The starting design is a 92-residue minibinder that lays its third and fourth helices against an acylphosphatase from a Verrucomicrobiales bacterium.

Target sequence: MTKRIHVYFSGHVQGIGFRYSVKQLSLEFEVTGWVKNLPDGRVEMVAEGVNSELEAFQSAIPDAGLRRFIHKTDSNWSQGTGEFKGFEIVR

Starting binder sequence: QKIFLANISEEVKKKLLKEYKSIFDKNPELKKKLKNIVKESKTLKELNEKLAELRLEFKEFIVKANGGEVDPIVLAELFDDLVEEYVEEFFQ

The two are predicted to dock like this:
């Protein structure tokens, strides 16, 4: 049962290797999707997988040495589509 | 003052990225430090802690070599791009 999370990270989240850390973490979970730097300074992520994998993946991001840079996280859950093959950085 | 940070054209952004990248390419020591951090870090936490330290040195070098203030959004994008590029190097 594939779910989707759509996440916005706010704070000092650009220029610190955030996209790379998210991409690398994604290799340790059964998740697909993407991560992108937005022009307004936020980082946007879409991820799909089973609920427990998405919860674990989302929780691991701050613990990868990023917590002090993240001021706010906005997450929205929805039904997954299965449309992604891997997890990619989008420019 | 803040005009430089707001609503710069995509064309200006690309030009500044090239200029700042060219400056970075002239510092083999800084390039080596970044590559070593990416290669030698054993956890993402260790990596991100070391990147935070290097980021300050990186910014200081680009500002000094540029001869003045730099666009902080463009500088951030360059640093992110460099980290990602060097990781791709080591996983290929």
């Amino acid at each position: 049962m594939t779910k989707r999370i759509h996440v916005y990270f706010s704070g000092h989240v650009q220029g610190i290797g955030f996209r790379y850390s998210v991409k690398q973490l994604s290799l340790e979970f059964e998740v697909t999707g993407w991560v992108k730097n937005l022009p307004d300074g936020r980082v946007e992520m879409v991820a799909e997988g089973v609920n427990s994998e998405l919860e674990a993946f989302q929780s691991a991001i701050p613990d990868a040495g990023l917590r002090r840079f993240i001021h706010k996280t906005d997450s929205n859950w929805s039904q997954g589509t299965g449309e992604f093959k891997g997890f990619e950085i989008v420019r | 003052q803040k005009i430089f940070l707001a609503n710069i054209s995509e064309e200006v952004k690309k030009k500044l990225l090239k200029e700042y990248k060219s400056i970075f390419d002239k510092n083999p020591e800084l390039k080596k430090k970044l590559k070593n951090i990416v290669k030698e870090s054993k956890t993402l936490k260790e990596l991100n802690e070391k990147l935070a330290e290097l980021r300050l040195e990186f910014k200081e070098f680009i500002v000094k070599a540029n001869g003045g203030e730099v666009d902080p959004i463009v500088l951030a994008e360059l640093f992110d791009d460099l980290v990602e590029e060097y990781v791709e190097e080591f996983f290929q």

Binder helix 3 rests on the target's helical surface around Ser21 and Ala64. Helix 4 runs past the target's loop from Gln14 to Gly17, and its acidic side chains face the target's Arg19 and Arg91. All structures and outcomes here come from computation, and none has been measured in an experiment. Each variant makes one swap in the working design, meaning the best design so far.

## Val87Met

Binder Val87, on helix 4, packs against the target's Tyr20. What happens when Val87Met puts a longer, more flexible side chain there?

The swap is predicted to be harmless, but it brings no gain and is not kept. Methionine leans on the same tyrosine and finds no new partner, so the extra length seems to have little to do.

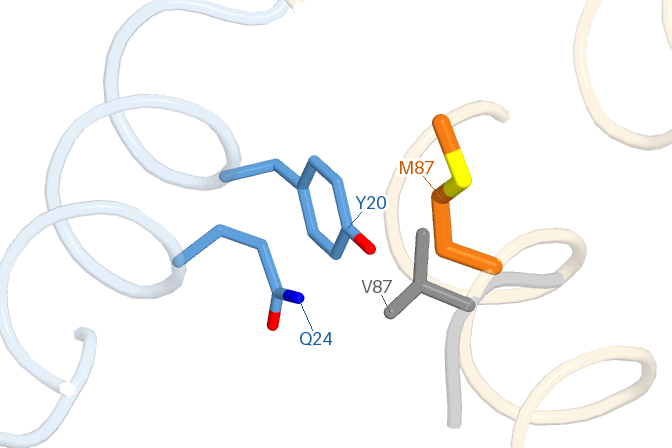
Val87Met beside target Tyr20 and Gln24, with the old side chain in gray, the new one in orange and target residues in blue. The close-ups each come from a single predicted structure, whose polar contacts are dashed; some don't hold up in repeat predictions, and the text doesn't count them.

## Asp80Leu

Binder Asp80, on helix 4, hydrogen-bonds to the backbone of target Gly15, Ile16 and Gly17, and also to Asn37. Can Asp80Leu fill this spot with a nonpolar group of similar shape?

Computed binding goes down sharply, and the model no longer places the binder with confidence. A loop's backbone NH groups can cradle a carboxylate. Leucine accepts no hydrogen bonds, so it would probably cover those groups while leaving them unsatisfied.

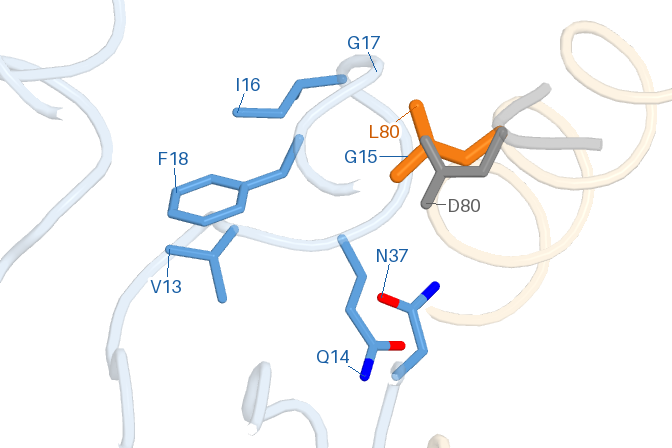
Asp80Leu, laid onto the earlier design's pose, with the target loop from Val13 to Phe18 and Asn37.

## Val83Leu

Binder Val83, a turn further along helix 4, also touches target Tyr20. Does the larger side chain of Val83Leu make a difference?

Computed binding stays about level, and the valine remains. Leucine still meets Tyr20. Elsewhere, binder Arg55 gains a hydrogen bond to the backbone of target Ile16 but comes near the like-charged Arg68, and binder Asn48 loses touch with target Leu66. These shifts may cancel out.

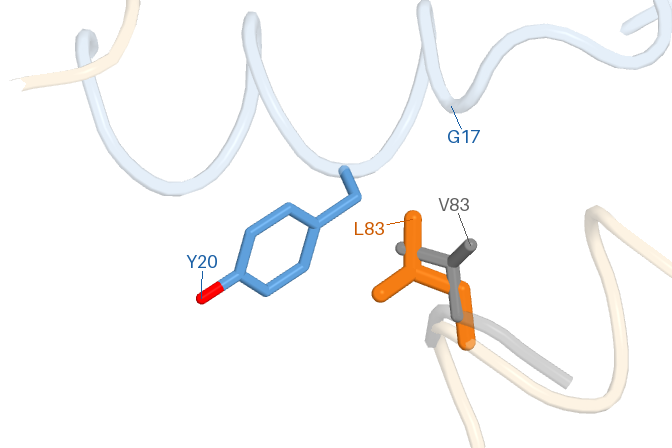
Val83Leu with target Gly17 and Tyr20.

## Asp81Glu

Binder Asp81, on helix 4, forms salt bridges with target Arg19 and Arg91. What comes of Asp81Glu, which keeps the charge and adds one carbon?

This variant is a far better predicted binder and becomes the working design. Glu81 packs against Arg91, and the salt bridges from this position are gone, so the contacts do not explain the gain. One possibility is that glutamate, which suits a helix better than aspartate, steadies helix 4 while keeping negative charge near the arginines.

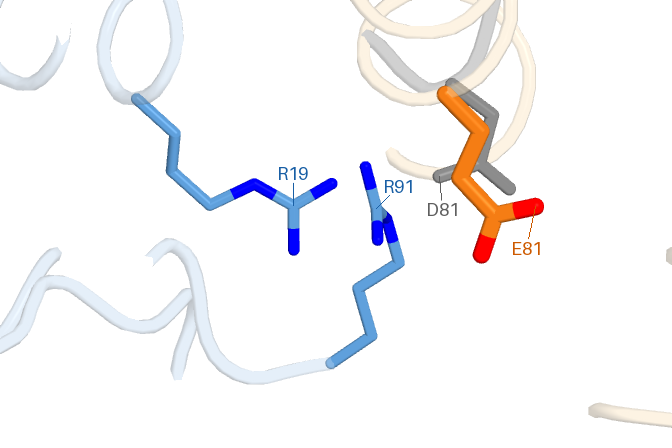
Asp81Glu with target Arg19 and Arg91.

## Ala76Ser

Binder Ala76, on helix 4, sits against target Gln14. How does the interface take the hydroxyl added by Ala76Ser?

The swap is expected to hurt a great deal. Serine only grazes Gln14 and Gly15, while binder Arg55 trades its packing on target Ile16 for a hydrogen bond to the Gly15 backbone. The hydroxyl may be costly to shield from water without a partner, and serine is also less suited to a helix than alanine.

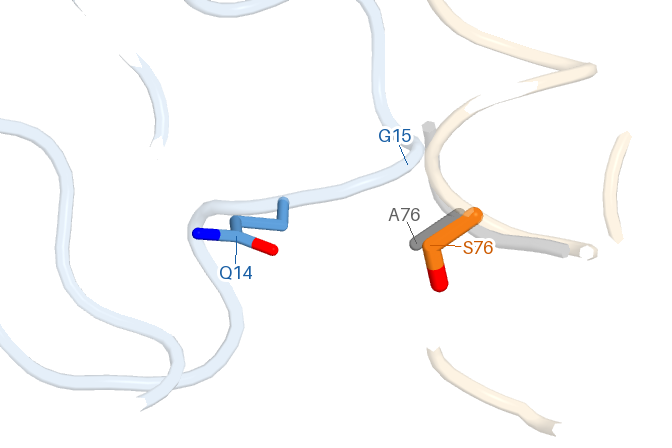
Ala76Ser with target Gln14 and Gly15.

## Asn48Ile

Binder Asn48, on helix 3, hydrogen-bonds to target Ser21 and the backbone of Ala64, and it touches Leu66. What if Asn48Ile replaces that amide with a branched hydrocarbon?

The swap is predicted to be helpful, and it joins Glu81 in the working design. Ile48 packs against target Ser21, Gly65, Leu66 and Phe69. Nearby, binder Lys45 gains a backbone-to-backbone hydrogen bond with Ala64, Glu49 a salt bridge with Arg68, and Leu51 a contact with Ile16. Binder Phe79 and Val83 lose their contacts with Ile16 and Tyr20, respectively. A good fit into this largely nonpolar patch, with helix 3 settling around it, appears to outweigh the lost hydrogen bonds.

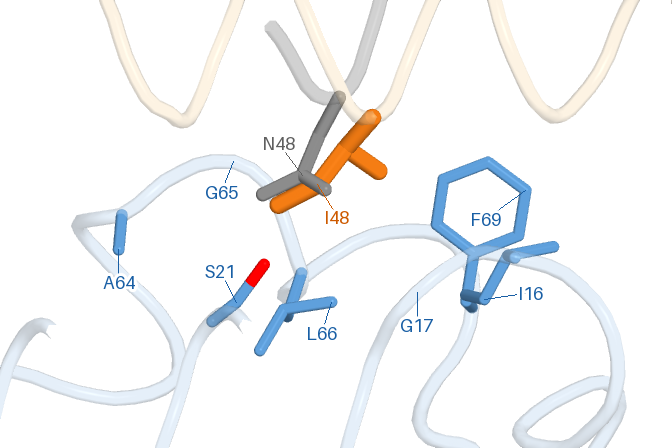
Asn48Ile among target residues including Ser21, Gly65, Leu66 and Phe69.

## Leu47Ala

Binder Leu47, on helix 3, lies against the target's Tyr20. What is the effect of trimming it to a methyl group with Leu47Ala?

The result is a poorer predicted binder, so the leucine stays. Alanine makes no lasting contact with the target. Binder Leu44 and Val83 now touch Tyr20, but Ile48 loses target Ser21, Leu51 loses Ile16 and Ile73 loses Pro39. Leucine's bulk probably both covers the ring and helps seat the binder.

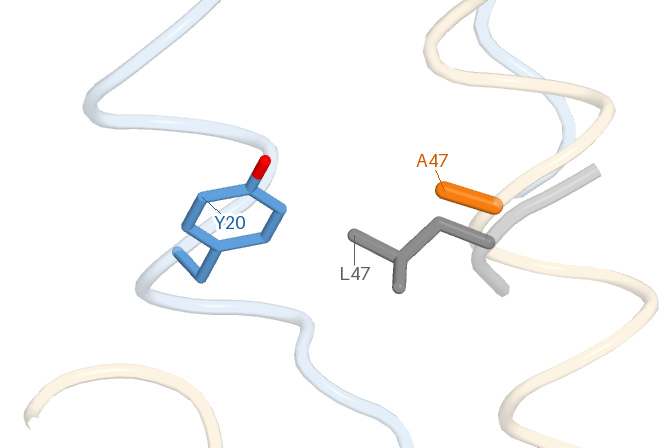
Leu47Ala with target Tyr20.

## Ile73Asp

Binder Ile73, on helix 4, packs against Pro39 in a target loop. Would the short acid of Ile73Asp suit this spot?

By the score the variant is inferior, and it is set aside. Asp73 has no steady partner on the target. A proline ring offers nonpolar surface and no hydrogen-bond donor, which likely makes it a better match for isoleucine than for a carboxylate.

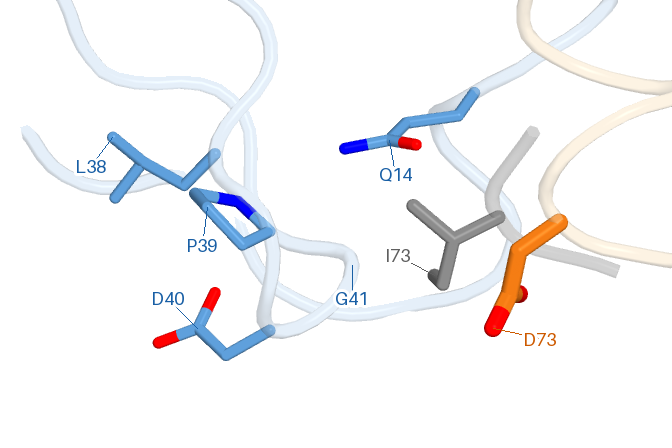
Ile73Asp near the target's Leu38, Pro39 and Asp40.

## Glu84Asp

Binder Glu84, on helix 4, forms salt bridges with target Arg19 and Arg91 and touches Ile89. Does it matter if Glu84Asp shortens the side chain while keeping its charge?

The swap is predicted to be very harmful, and no reliable binding arrangement emerges. Charge alone seems insufficient. Aspartate may fall short of the arginines and Ile89, and it may also weaken the helix.

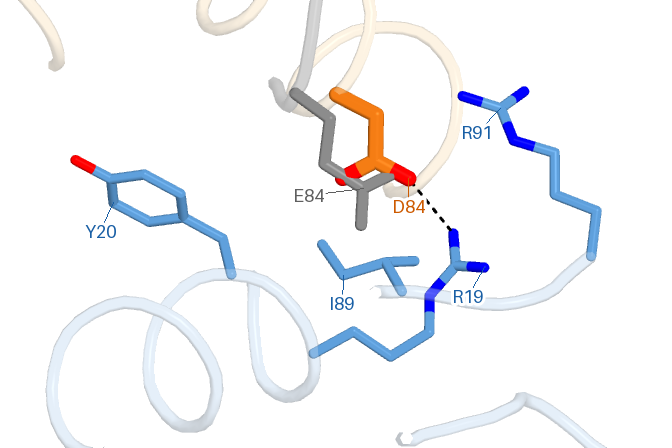
Glu84Asp with target Arg19, Tyr20, Ile89 and Arg91.

## Glu77Asn

Binder Glu77, on helix 4, makes a salt bridge with target Arg19 and a hydrogen bond with Asn37. How does a shorter, neutral amide fare in Glu77Asn?

Computed binding goes down steeply. Asn77 keeps the hydrogen bond to Asn37 but has no salt bridge, and binder Glu84 takes over from Glu81 in packing on target Arg91. The lost pairing with Arg19 is the likely cause, although this swap changes length as well as charge.

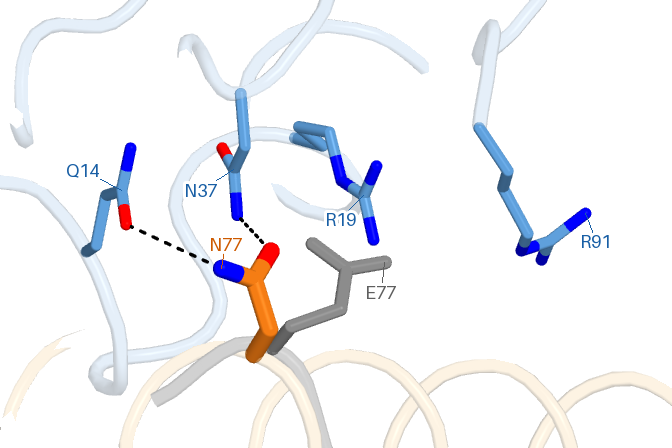
Glu77Asn with target Gln14, Arg19, Asn37 and Arg91.

## Glu77Arg

The working design still has Glu77 linking target Arg19 and Asn37. What follows when Glu77Arg offers a long, positive side chain instead?

This is a much poorer predicted binder, and its position on the target is uncertain. Arginine cannot replace the salt bridge, and it would probably be repelled by Arg19.

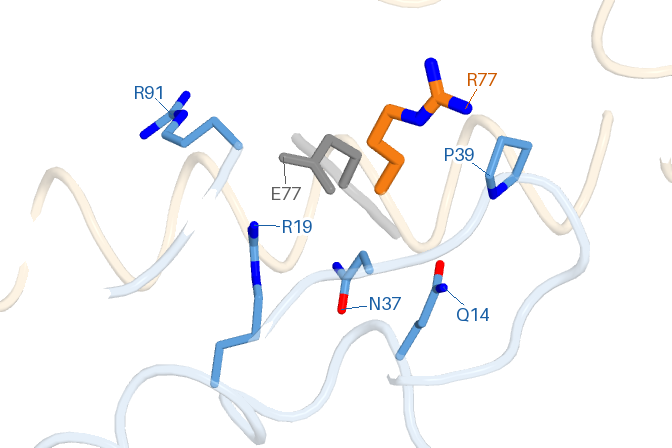
Glu77Arg with target residues including Arg19, Asn37 and Arg91.

## Glu77Gln

Glu77Gln keeps the length and shape of the side chain that meets target Arg19 and Asn37, but removes its charge. Is that enough?

The variant is far inferior by the score, again without a trustworthy placement. Because glutamine matches glutamate's reach, this points to the negative charge itself. That reading also fits asparagine and arginine, and Glu77 stays.

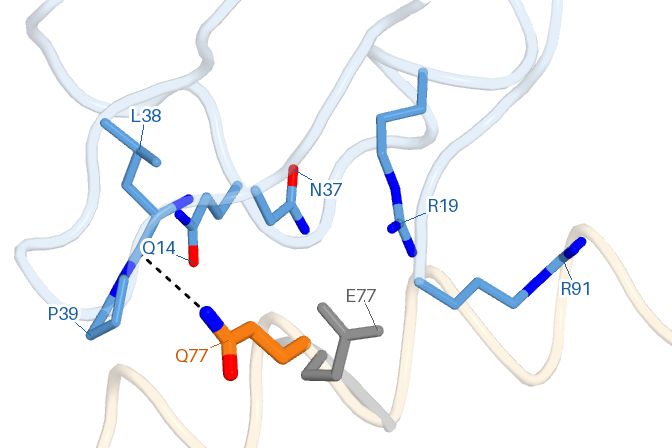
Glu77Gln with target residues including Gln14, Arg19 and Asn37.

## Asp80Phe

Binder Asp80 still holds the target backbone from Gly15 to Gly17, along with Asn37. What does an aromatic ring do there in Asp80Phe?

The swap is expected to hurt badly, and the model settles on no dependable complex. Like leucine, phenylalanine cannot accept the loop's hydrogen bonds, and its bulk may add crowding. Both results suggest that this site needs a compact polar partner.

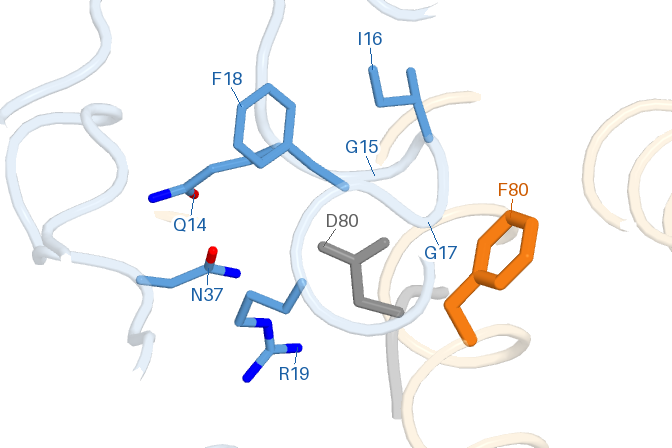
Asp80Phe with the target stretch from Gln14 to Arg19 and Asn37.

## Phe79Asp

Binder Phe79, on helix 4, packs against target Gly15 in the working design. How does Phe79Asp fare, placing another acid beside Asp80?

Computed binding goes down a long way, and it is unclear where the binder would sit. Glycine has no side chain, so a ring can lie close against its backbone. Aspartate would remove that cover and might repel Asp80 or disturb the binder's own packing.

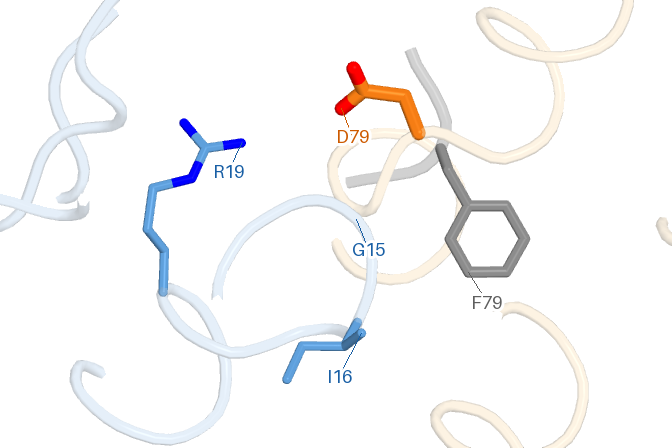
Phe79Asp with target Gly15, Ile16 and Arg19.

## Leu51Asn

Binder Leu51, on helix 3, touches target Ile16. Can Leu51Asn do that job with a polar side chain of similar size?

The change is predicted to be strongly harmful. Asn51 only brushes Ile16 and Gly17. Binder Val83 regains target Tyr20, while Ile73 loses Pro39. An amide is probably a poor partner for the hydrocarbon side chain of Ile16.

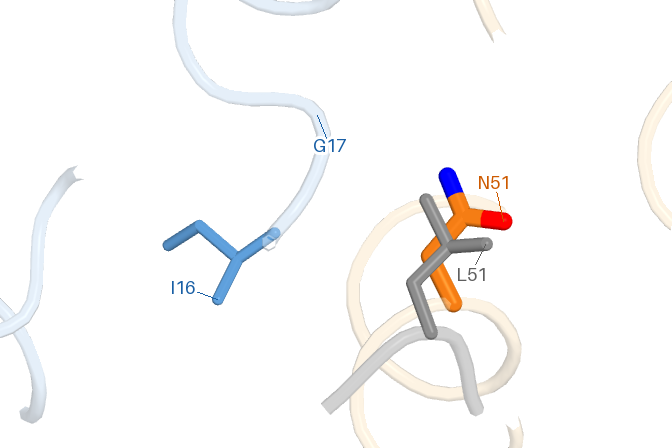
Leu51Asn with target Ile16 and Gly17.

## Ile48Met

Binder Ile48 nestles against target Ser21, Gly65, Leu66 and Phe69. What happens when Ile48Met keeps the position nonpolar but makes it longer and unbranched?

The variant is a far poorer predicted binder, so isoleucine is retained. Methionine touches Gly17 in place of Phe69 and keeps the other partners. However, binder Lys45 loses its backbone hydrogen bond with Ala64, Glu49 its salt bridge with Arg68, and Leu44 its contact with Ser21. Taken with the asparagine result, this suggests that isoleucine's compact, branched shape seats helix 3 in a way that being nonpolar does not ensure.

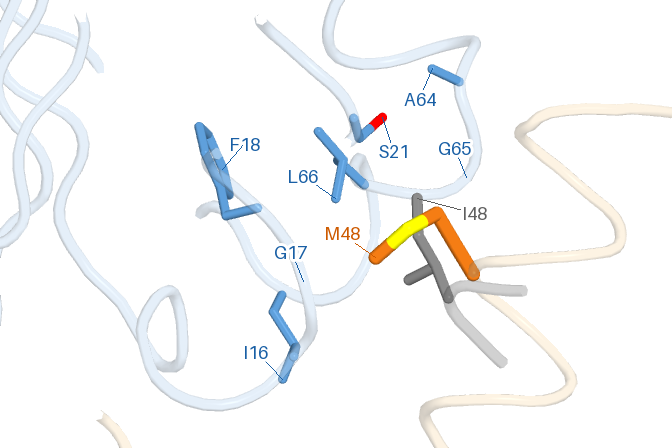
Ile48Met among target residues including Gly17, Ser21, Gly65 and Leu66.

## The resulting design

The best design overall carries Asp81Glu and Asn48Ile. It is a far better predicted binder than the starting design, and its interface is modelled with confidence.

Final binder sequence: QKIFLANISEEVKKKLLKEYKSIFDKNPELKKKLKNIVKESKTLKELIEKLAELRLEFKEFIVKANGGEVDPIVLAELFDELVEEYVEEFFQ

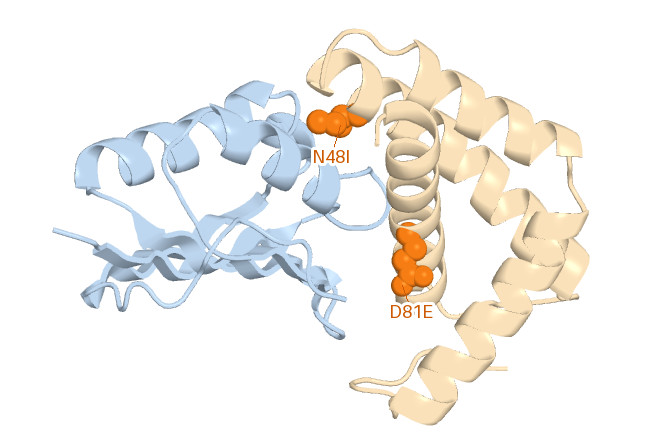
The whole final complex, with the target in pale blue, the binder in pale orange and the side chains that differ from the start as orange spheres.

## What this target wants

The predictions favor precisely placed acids on binder helix 4. Asp80 meets the target backbone from Gly15 to Gly17, Glu77 supplies negative charge to Arg19, and Glu84 has the length to reach Arg19 and Arg91. Glutamate is also preferred to aspartate at binder position 81, for reasons the contacts leave open.

Around these acids, the predictions favor well-fitted nonpolar side chains. Binder Ile48 suits the patch at target Leu66 and Phe69, Leu47 covers Tyr20, and Leu51 meets Ile16. Binder Ile73, Ala76 and Phe79 rest on target Pro39, Gln14 and Gly15, respectively. Positions 83 and 87 tolerate the larger nonpolar residues tried, without predicted benefit.

The predictions argue against nonpolar groups at binder position 80, neutral or positive ones at 77, shortening at 47 or 84, methionine at 48, and polar or acidic replacements at 51, 73, 76 and 79.